Mutational analysis of a minibinder against SdhE

A lone tyrosine flanked by arginines marks the site addressed here on the target, the FAD assembly factor SdhE from Zetaproteobacteria. The site also takes in a methionine-bearing loop and a stretch of glutamates and prolines.

Target sequence: MNESELRVRRLRYRLNRQGMLELDAWLARLLQADFNDADTVGAIESLLECEPPHLQAMMQGDVRVPEALAGWLACR

Starting minibinder, 73 residues: QNYIERLMERLRDRDPESYYYFKNYYNNYYYYKNLAEQLEGDDSEEAELVRDLVEYYKRKVRRYIRRAEKLLQ

Backbone model:
């Protein structure tokens, strides 16, 4: 397995393991993201370093989600 | 009870929301740390994913330690 594939597997492993039910359900939408797109992968990495209150505000629509991830996180 | 645990207990009275997140990261850090210890020497992909998750939670715990220390000054 190459480094790029391992990077993606690490991100996918983290996405539903935040330990907070609502955040895990919301972030699980990103399991359907395009992990072949470098901008998408980079945006996910940055998102998972955000503070939980910031993530909660994004989930509630009070703060804008990253543009690269809007297709999965900001669904109507 | 160690320093981090005492810090969390002090935080609970002042900022219960931050305590909730801190406690979550702390509990998950130790859960995955114990799992990683059981997998010591294991070179499989799953073992590496667990070790990466430990480092991820460690960073989160460190951030919340700093946040709590600043708030409780």
């Amino acid at each position: 397995m190459n480094e790029s594939e391992l990077r993606v597997r690490r991100l996918r492993y983290r996405l539903n393991r935040q330990g907070m039910l609502e955040l895990d359900a919301w972030l699980a939408r990103l399991l359907q993201a395009d992990f072949n797109d470098a901008d998408t992968v980079g945006a996910i990495e940055s998102l998972l370093e955000c503070e939980p209150p910031h993530l909660q505000a994004m989930m509630q629509g009070d703060v804008r989600v990253p543009e690269a991830l809007a297709g999965w996180l900001a669904c109507r | 009870q160690n320093y981090i645990e005492r810090l969390m207990e002090r935080l609970r009275d002042r900022d219960p929301e931050s305590y909730y997140y801190f406690k979550n990261y702390y509990n998950n850090y130790y859960y995955y740390k114990n799992l990683a210890e059981q997998l010591e020497g294991d070179d499989s992909e799953e073992a590496e994913l667990v070790r990466d998750l430990v480092e991820y939670y460690k960073r989160k715990v460190r951030r919340y330690i700093r946040r709590a220390e600043k708030l409780l000054q």

All structures and binding effects described here are computed predictions, not experimental observations. The binder meets the target through its helices 2 and 3. Each variant is made from the template, the best design at that point, and is compared with it. Target residues are identified as such, and all others belong to the binder.

(1) Tyr32His replaces a helix 2 tyrosine that only grazes target Arg17. The modelled interface deteriorates, and the starting design remains the template. His32 finds no stable partner, and Leu53 loses its packing against target Arg14, which suggests that this peripheral position influences how neighbouring side chains sit.

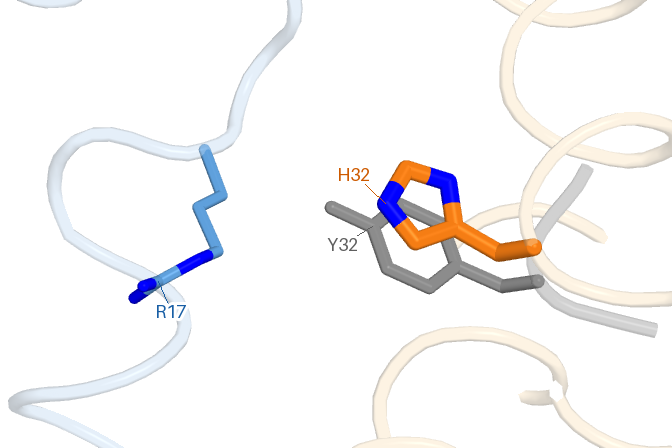
Tyr32His beside target Arg17, with the old side chain in gray, the new one in orange and the target in blue. Dashes in these pictures mark polar contacts in a single prediction; some don't hold up in repeat predictions, and the text doesn't count them.

(2) Asp52Ser changes a helix 3 aspartate that rests on target Arg10 and forms salt bridges with target Arg10 and Arg14. The result is a poorer modelled interface, and the mutation is dropped. Serine keeps the packing but cannot pair charges, probably leaving these arginines short of an acidic partner in this template.

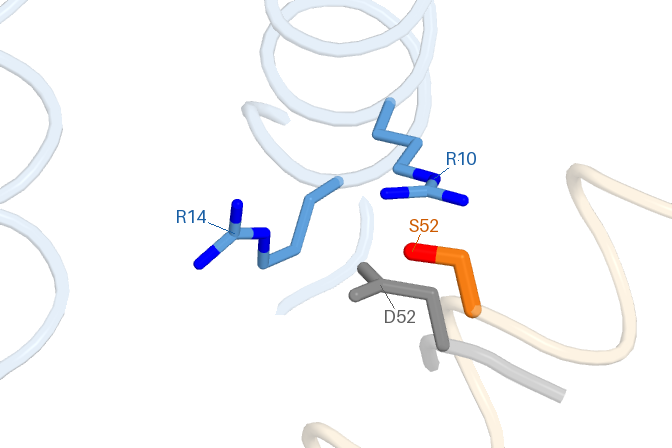
Asp52Ser with target Arg10 and Arg14.

(3) Leu53Gln alters a helix 3 leucine lying against target Tyr13, Arg14 and Arg17. The modelled interface deteriorates, so leucine stays. The variant cannot be placed reliably on the target, leaving its contacts unknown. In these surroundings, a polar amide may substitute poorly for leucine against an aromatic ring and the aliphatic stems of arginines.

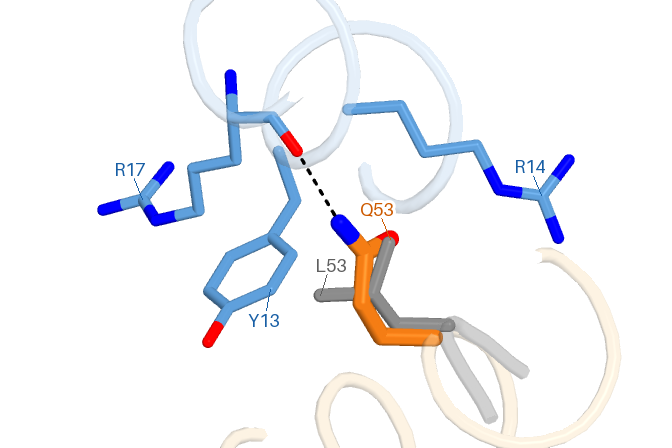
Leu53Gln with target Tyr13, Arg14 and Arg17.

(4) Arg63Asn shortens a helix 3 residue that engages target Glu49 through a salt bridge and a hydrogen bond to its backbone. The modelled interface is essentially unchanged, and the template stands. Asn63 makes no lasting contact, so the arginine's interactions appear to add little, as is common for charge pairs exposed to water.

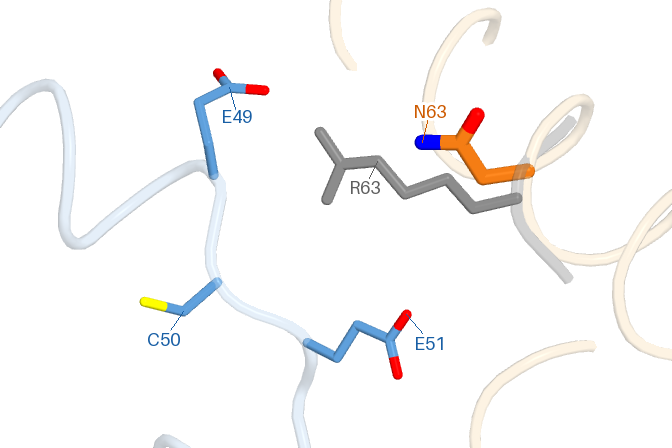
Arg63Asn with target Glu49, Cys50 and Glu51.

(5) Glu45Ile replaces a helix 3 glutamate that lies against target Met1 and Arg9 and forms a salt bridge with the latter. The modelled interface improves, and this variant becomes the template. Ile45 gives up the salt bridge and packs against target Met1. A hydrophobic partner for the methionine seems to be worth more here than the charge pair.

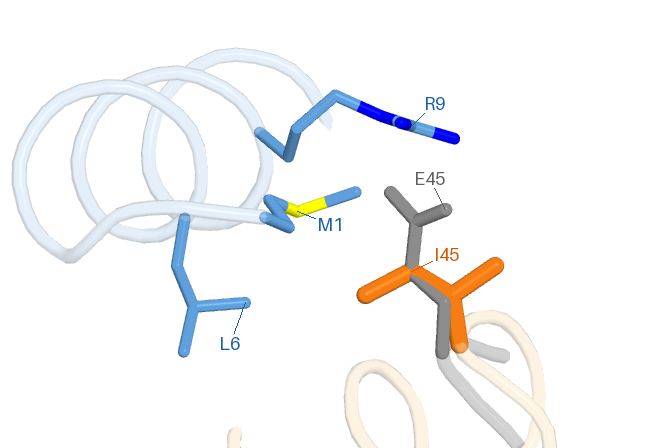
Glu45Ile with target Met1, Leu6 and Arg9.

(6) Arg59Asn changes a helix 3 arginine that pairs with target Glu49 but also sits near the like charge of target Arg14. In the model the interface deteriorates, and arginine is retained. Asn59 has no persistent partner. Also lost are the Asp52 salt bridge to target Arg14, the Lys60 hydrogen bond to the target Leu48 backbone and the Tyr64 packing against target Pro52, so Arg59 may help seat the whole helix.

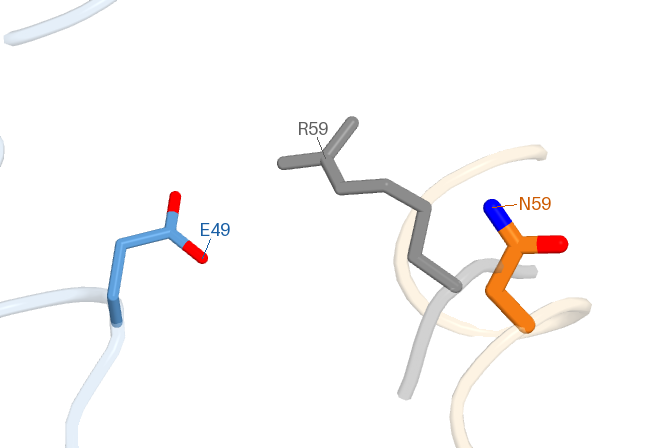
Arg59Asn with target Glu49.

(7) Tyr32Asp puts an acid in place of the tyrosine, which in this template brushes target Tyr13 and Arg17. The modelled interface worsens, and the variant is set aside. Asp32 forms a salt bridge with target Arg17, and contacts appear elsewhere, including a hydrogen bond from Tyr21 to target Gln56. These gains do not explain the outcome.

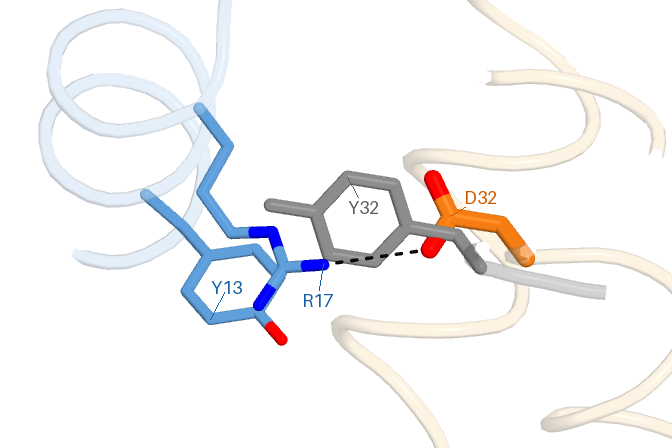
Tyr32Asp with target Tyr13 and Arg17.

(8) Glu48Asp removes a methylene from a helix 3 acid in marginal contact with target Arg10. This improves the modelled interface and is carried forward. Asp48 forms a salt bridge with that arginine, while Lys60 gains a hydrogen bond to the target Glu49 backbone and Tyr64 gains another to target Glu51. The shorter, less flexible side chain probably presents the same charge in a better position.

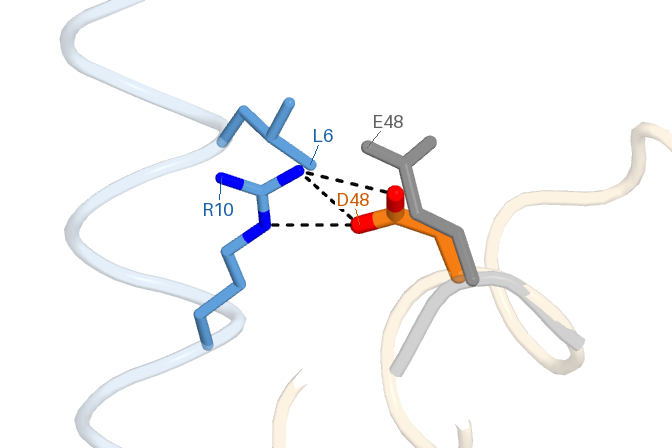
Glu48Asp with target Leu6 and Arg10.

(9) Ile45His exchanges the isoleucine, which now touches target Arg9 as well as target Met1. The modelled interface deteriorates sharply, and isoleucine is kept. His45 contacts only the methionine. A polar ring may suit this spot less well than a hydrocarbon, although the small change in contacts hardly accounts for so large an effect.

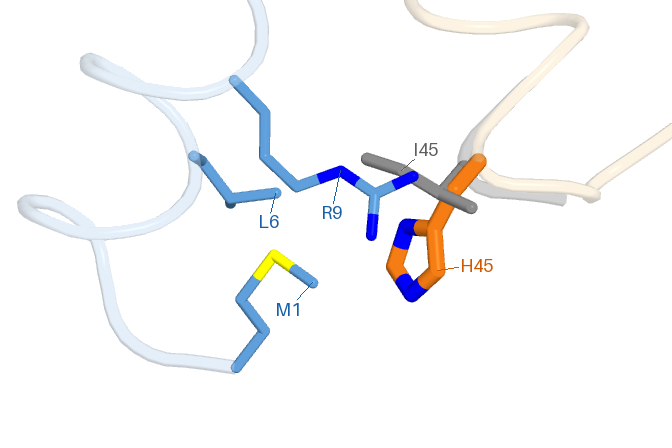
Ile45His with target Met1, Leu6 and Arg9.

(10) Ile45Phe, Leu49Asn and Arg63Lys are combined on helix 3. In the template, Ile45 lies against target Met1 and Arg9, Leu49 against target Arg9, Arg10 and Tyr13, and Arg63 pairs with target Glu49 and Glu51. The modelled interface holds about level, and none is adopted. Phe45 preserves the packing, and its backbone hydrogen-bonds to target Arg9. Asn49 bonds to the same arginine and still touches target Tyr13, while Lys63 pairs only with target Glu49. Asp48 gains a salt bridge to target Arg9 as Asp52 loses its bridge to target Arg10, so gains and losses may cancel.

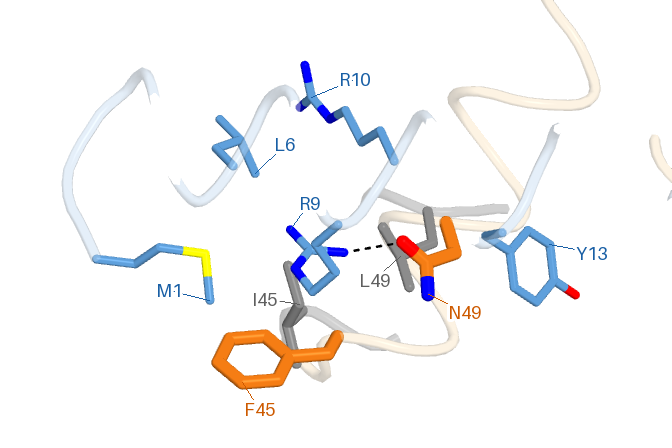
Leu49Asn and Ile45Phe with target Met1, Leu6, Arg9, Arg10 and Tyr13.

(11) Tyr64Trp enlarges a helix 3 aromatic residue that hydrogen-bonds to target Glu51. An improvement in the modelled interface follows, and Trp64 enters the template. Tryptophan maintains the hydrogen bond, and Lys60 gains a salt bridge with the same glutamate. The broader ring plausibly helps hold that glutamate within reach of the lysine.

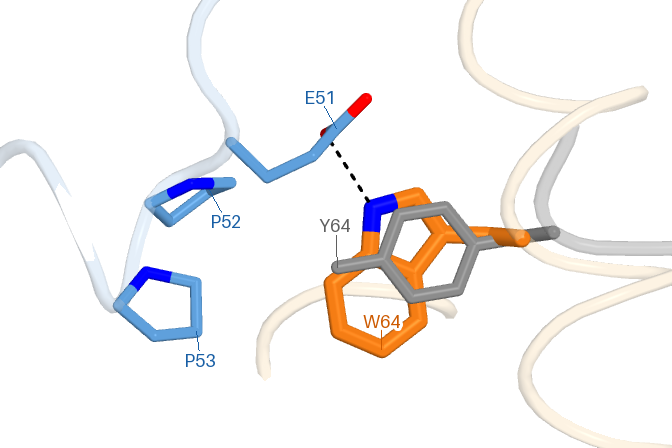
Tyr64Trp with target Glu51, Pro52 and Pro53.

(12) Asp52Ala, Tyr56Phe and Arg63Glu are made together. Asp52 pairs with target Arg10 and Arg14, and Arg63 with target Glu49 and Glu51. Between them on helix 3, Tyr56 nestles against target Arg14, Gln18 and Leu48, hydrogen-bonding to the glutamine and to the leucine's backbone. The modelled interface deteriorates severely, and the template is unchanged. No dependable binding geometry emerges. Loss of the carboxylate, loss of the hydroxyl and an acid facing the target's glutamates could each contribute, but their effects cannot be separated.

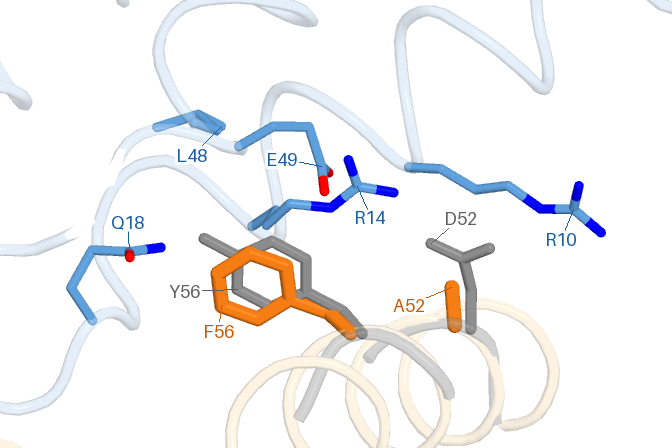
Tyr56Phe and Asp52Ala, laid onto the template's pose, with target Arg10, Arg14, Gln18, Leu48 and Glu49.

(13) Ile45Val, Asp48Tyr and Lys60Leu span much of helix 3. Ile45 touches target Met1 and Arg9, and Asp48 pairs with target Arg10. Lys60 hydrogen-bonds to the backbone of target Leu48, Glu49 and Cys50 and pairs with target Glu51. The modelled interface is far poorer, and all are discarded. Val45 retains only target Met1, while Tyr48 packs against target Leu6 and Arg10 and hydrogen-bonds to the latter. Leu60 is disengaged, and Leu53, Tyr56 and Trp64 also lose contacts. Removal of the lysine's polar network is a likely cause, though it is not tested alone.

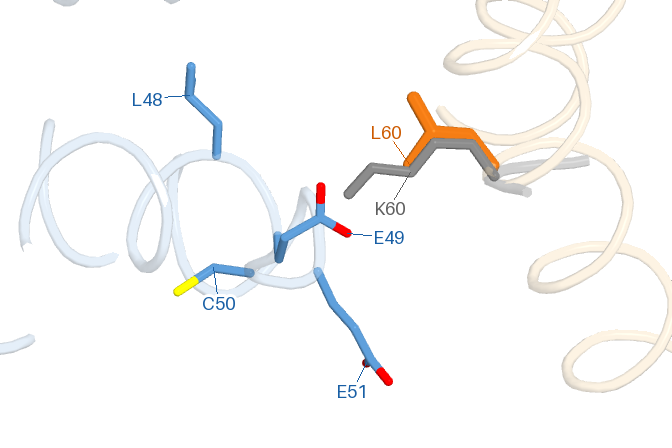
Lys60Leu with target Leu48, Glu49, Cys50 and Glu51.

(14) Tyr31Lys, Tyr32His and Leu53Gln involve both interface helices. On helix 2, Tyr31 has no regular target contact and Tyr32 skims target Tyr13 and Arg17, while Leu53 lies against target Tyr13, Arg14 and Arg17. The modelled interface improves, and all three pass into the template. Lys31 remains unengaged, His32 hydrogen-bonds to target Tyr13, and Gln53 packs against target Tyr13 and Arg14. Target Gln18 gains a hydrogen bond from Tyr25 but loses its packing with Tyr56 and its backbone bond with Tyr57. Tyr32His and Leu53Gln are each unfavourable alone in the starting design, so their effects apparently depend on one another, on Lys31 or on the intervening mutations.

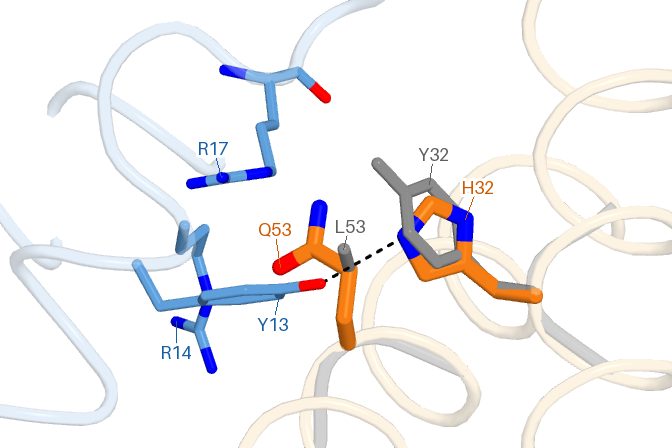
Leu53Gln and Tyr32His with target Tyr13, Arg14 and Arg17.

(15) Asp52Ser is applied to the present template, where the aspartate still pairs with target Arg10 and Arg14. Little changes in the quality of the modelled interface, and aspartate stays. Ser52 rests on target Arg10 and now hydrogen-bonds to target Arg14 through both side chain and backbone. These bonds, and the charge supplied by Asp48, may explain why serine is better tolerated than in variant 2.

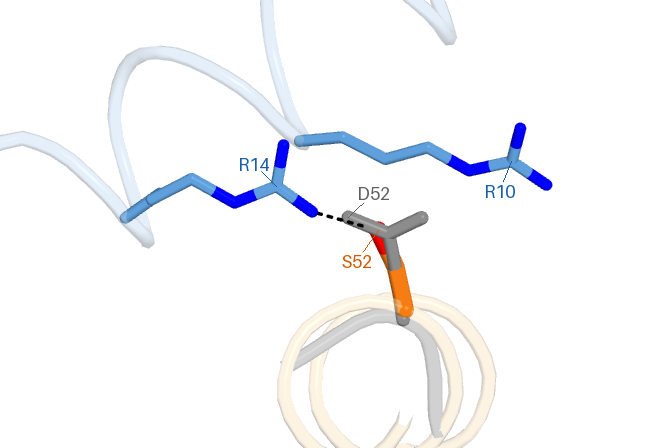
Asp52Ser with target Arg10 and Arg14.

(16) Gln38Ala trims a helix 2 residue that makes no sustained contact with the target. The modelled interface neither improves nor deteriorates appreciably, and the mutation is not kept. Ala38 is likewise out of contact, consistent with a position outside the interface. A new hydrogen bond from Tyr21 to target Gln56 brings no evident benefit.

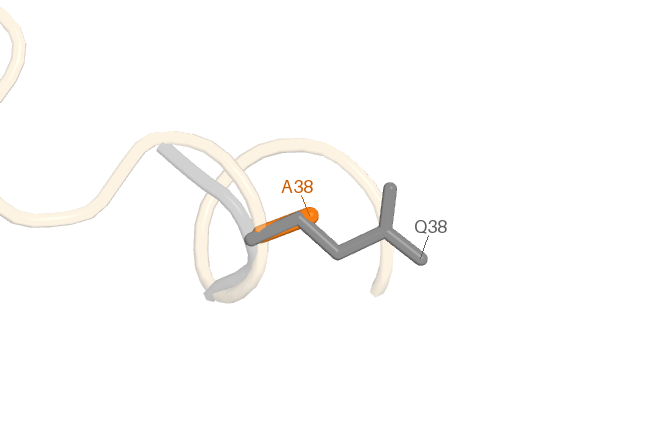
Gln38Ala, with no target residue near enough to be drawn.

(17) Phe22Leu and Asn28Ala on helix 2 accompany Lys58Gly on helix 3. Of the original residues only Asn28 reaches the target, lightly touching its Gln18 and Gly19. The modelled interface deteriorates, leaving the template in place. None of the new residues holds a target contact. Tyr25 loses its bond to target Gln18, Asp48 its bridge to target Arg10 and Leu49 its packing against target Arg9, while gains include a Glu46 salt bridge to target Arg9. A glycine within a helix or altered internal packing might shift the binding face, but no single mutation is isolated.

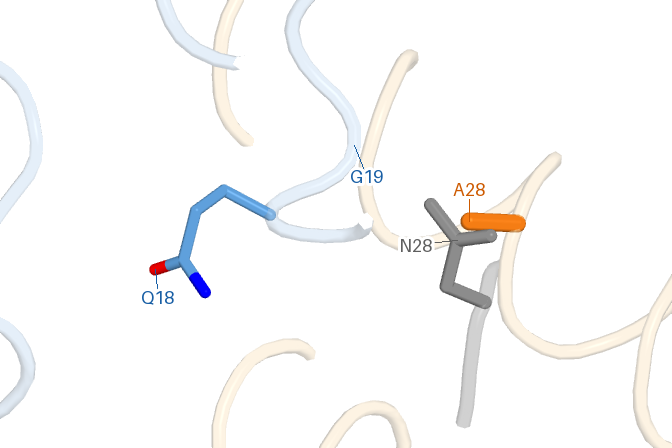
Asn28Ala with target Gln18 and Gly19.

(18) Arg67Lys swaps one basic residue for another late in helix 3, where the arginine only just reaches target Glu51. The modelled interface is much the same, and arginine remains. Lys67 has no consistent partner, suggesting that this edge position contributes little.

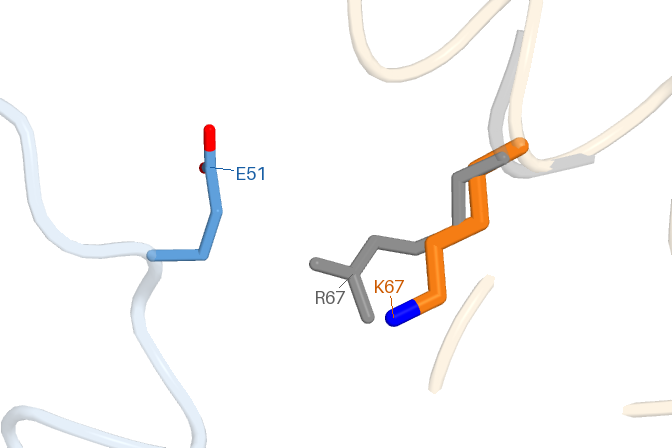
Arg67Lys with target Glu51.

(19) Asp42Glu lengthens a loop residue that does not engage the target. The modelled interface shows no clear change, and the template is retained. Glu42 also stays clear of the target, though Asp48 picks up packing against target Leu6. Conserving the charge at a site away from the interface presumably disturbs little.

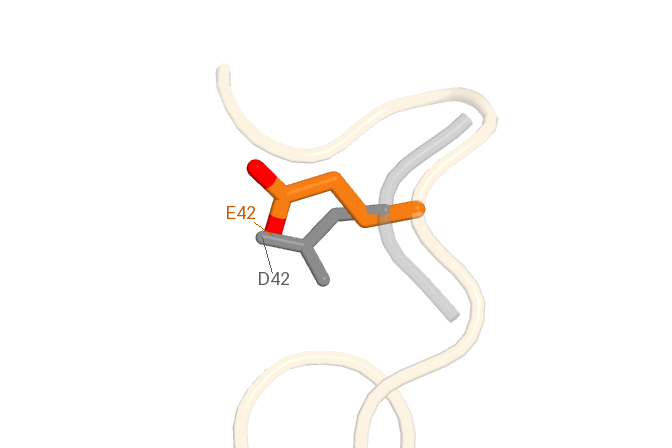
Asp42Glu, with no target residue within drawing range.

The best design overall is variant 14, which carries Tyr31Lys, Tyr32His, Glu45Ile, Glu48Asp, Leu53Gln and Tyr64Trp. Its modelled interface is far better than that of the starting design and is predicted with confidence.

Final sequence: QNYIERLMERLRDRDPESYYYFKNYYNNYYKHKNLAEQLEGDDSIEADLVRDQVEYYKRKVRRWIRRAEKLLQ

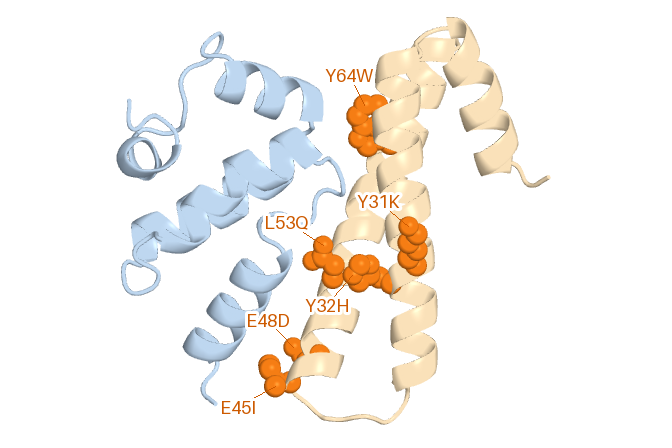
The final complex, with the target in pale blue, the binder in pale orange and side chains that differ from the start as orange spheres.

The predictions favour a binder whose helix 3 matches the changing chemistry of the target surface. At one end, position 45 does best with a hydrophobic isoleucine against target Met1. Aspartates at 48 and 52 then meet target Arg10 and Arg14, although serine is tolerated at 52 in the later template. Leu49 and Tyr56 supply central packing, and Tyr56 and Tyr57 hydrogen-bond to the target backbone. At the other end, the acidic stretch around target Glu49 and Glu51 is best served by arginine at 59, a lysine at 60 that donates hydrogen bonds to the target backbone, and tryptophan at 64. Positions 63 and 67 appear less demanding.

On helix 2, Tyr20, Tyr21, Asn24 and Tyr25 cover target Met20, though none is varied here. His32 and Gln53 around target Tyr13 are favoured only as introduced together, with Lys31, in the later template. The predictions argue against histidine at 45, aspartate at 32 and asparagine at 59. Less directly, from combined mutations, they discourage removing the polar groups of Tyr56 or Lys60, placing an acid at 63 and putting glycine within helix 3. An added salt bridge does not by itself ensure stronger predicted binding.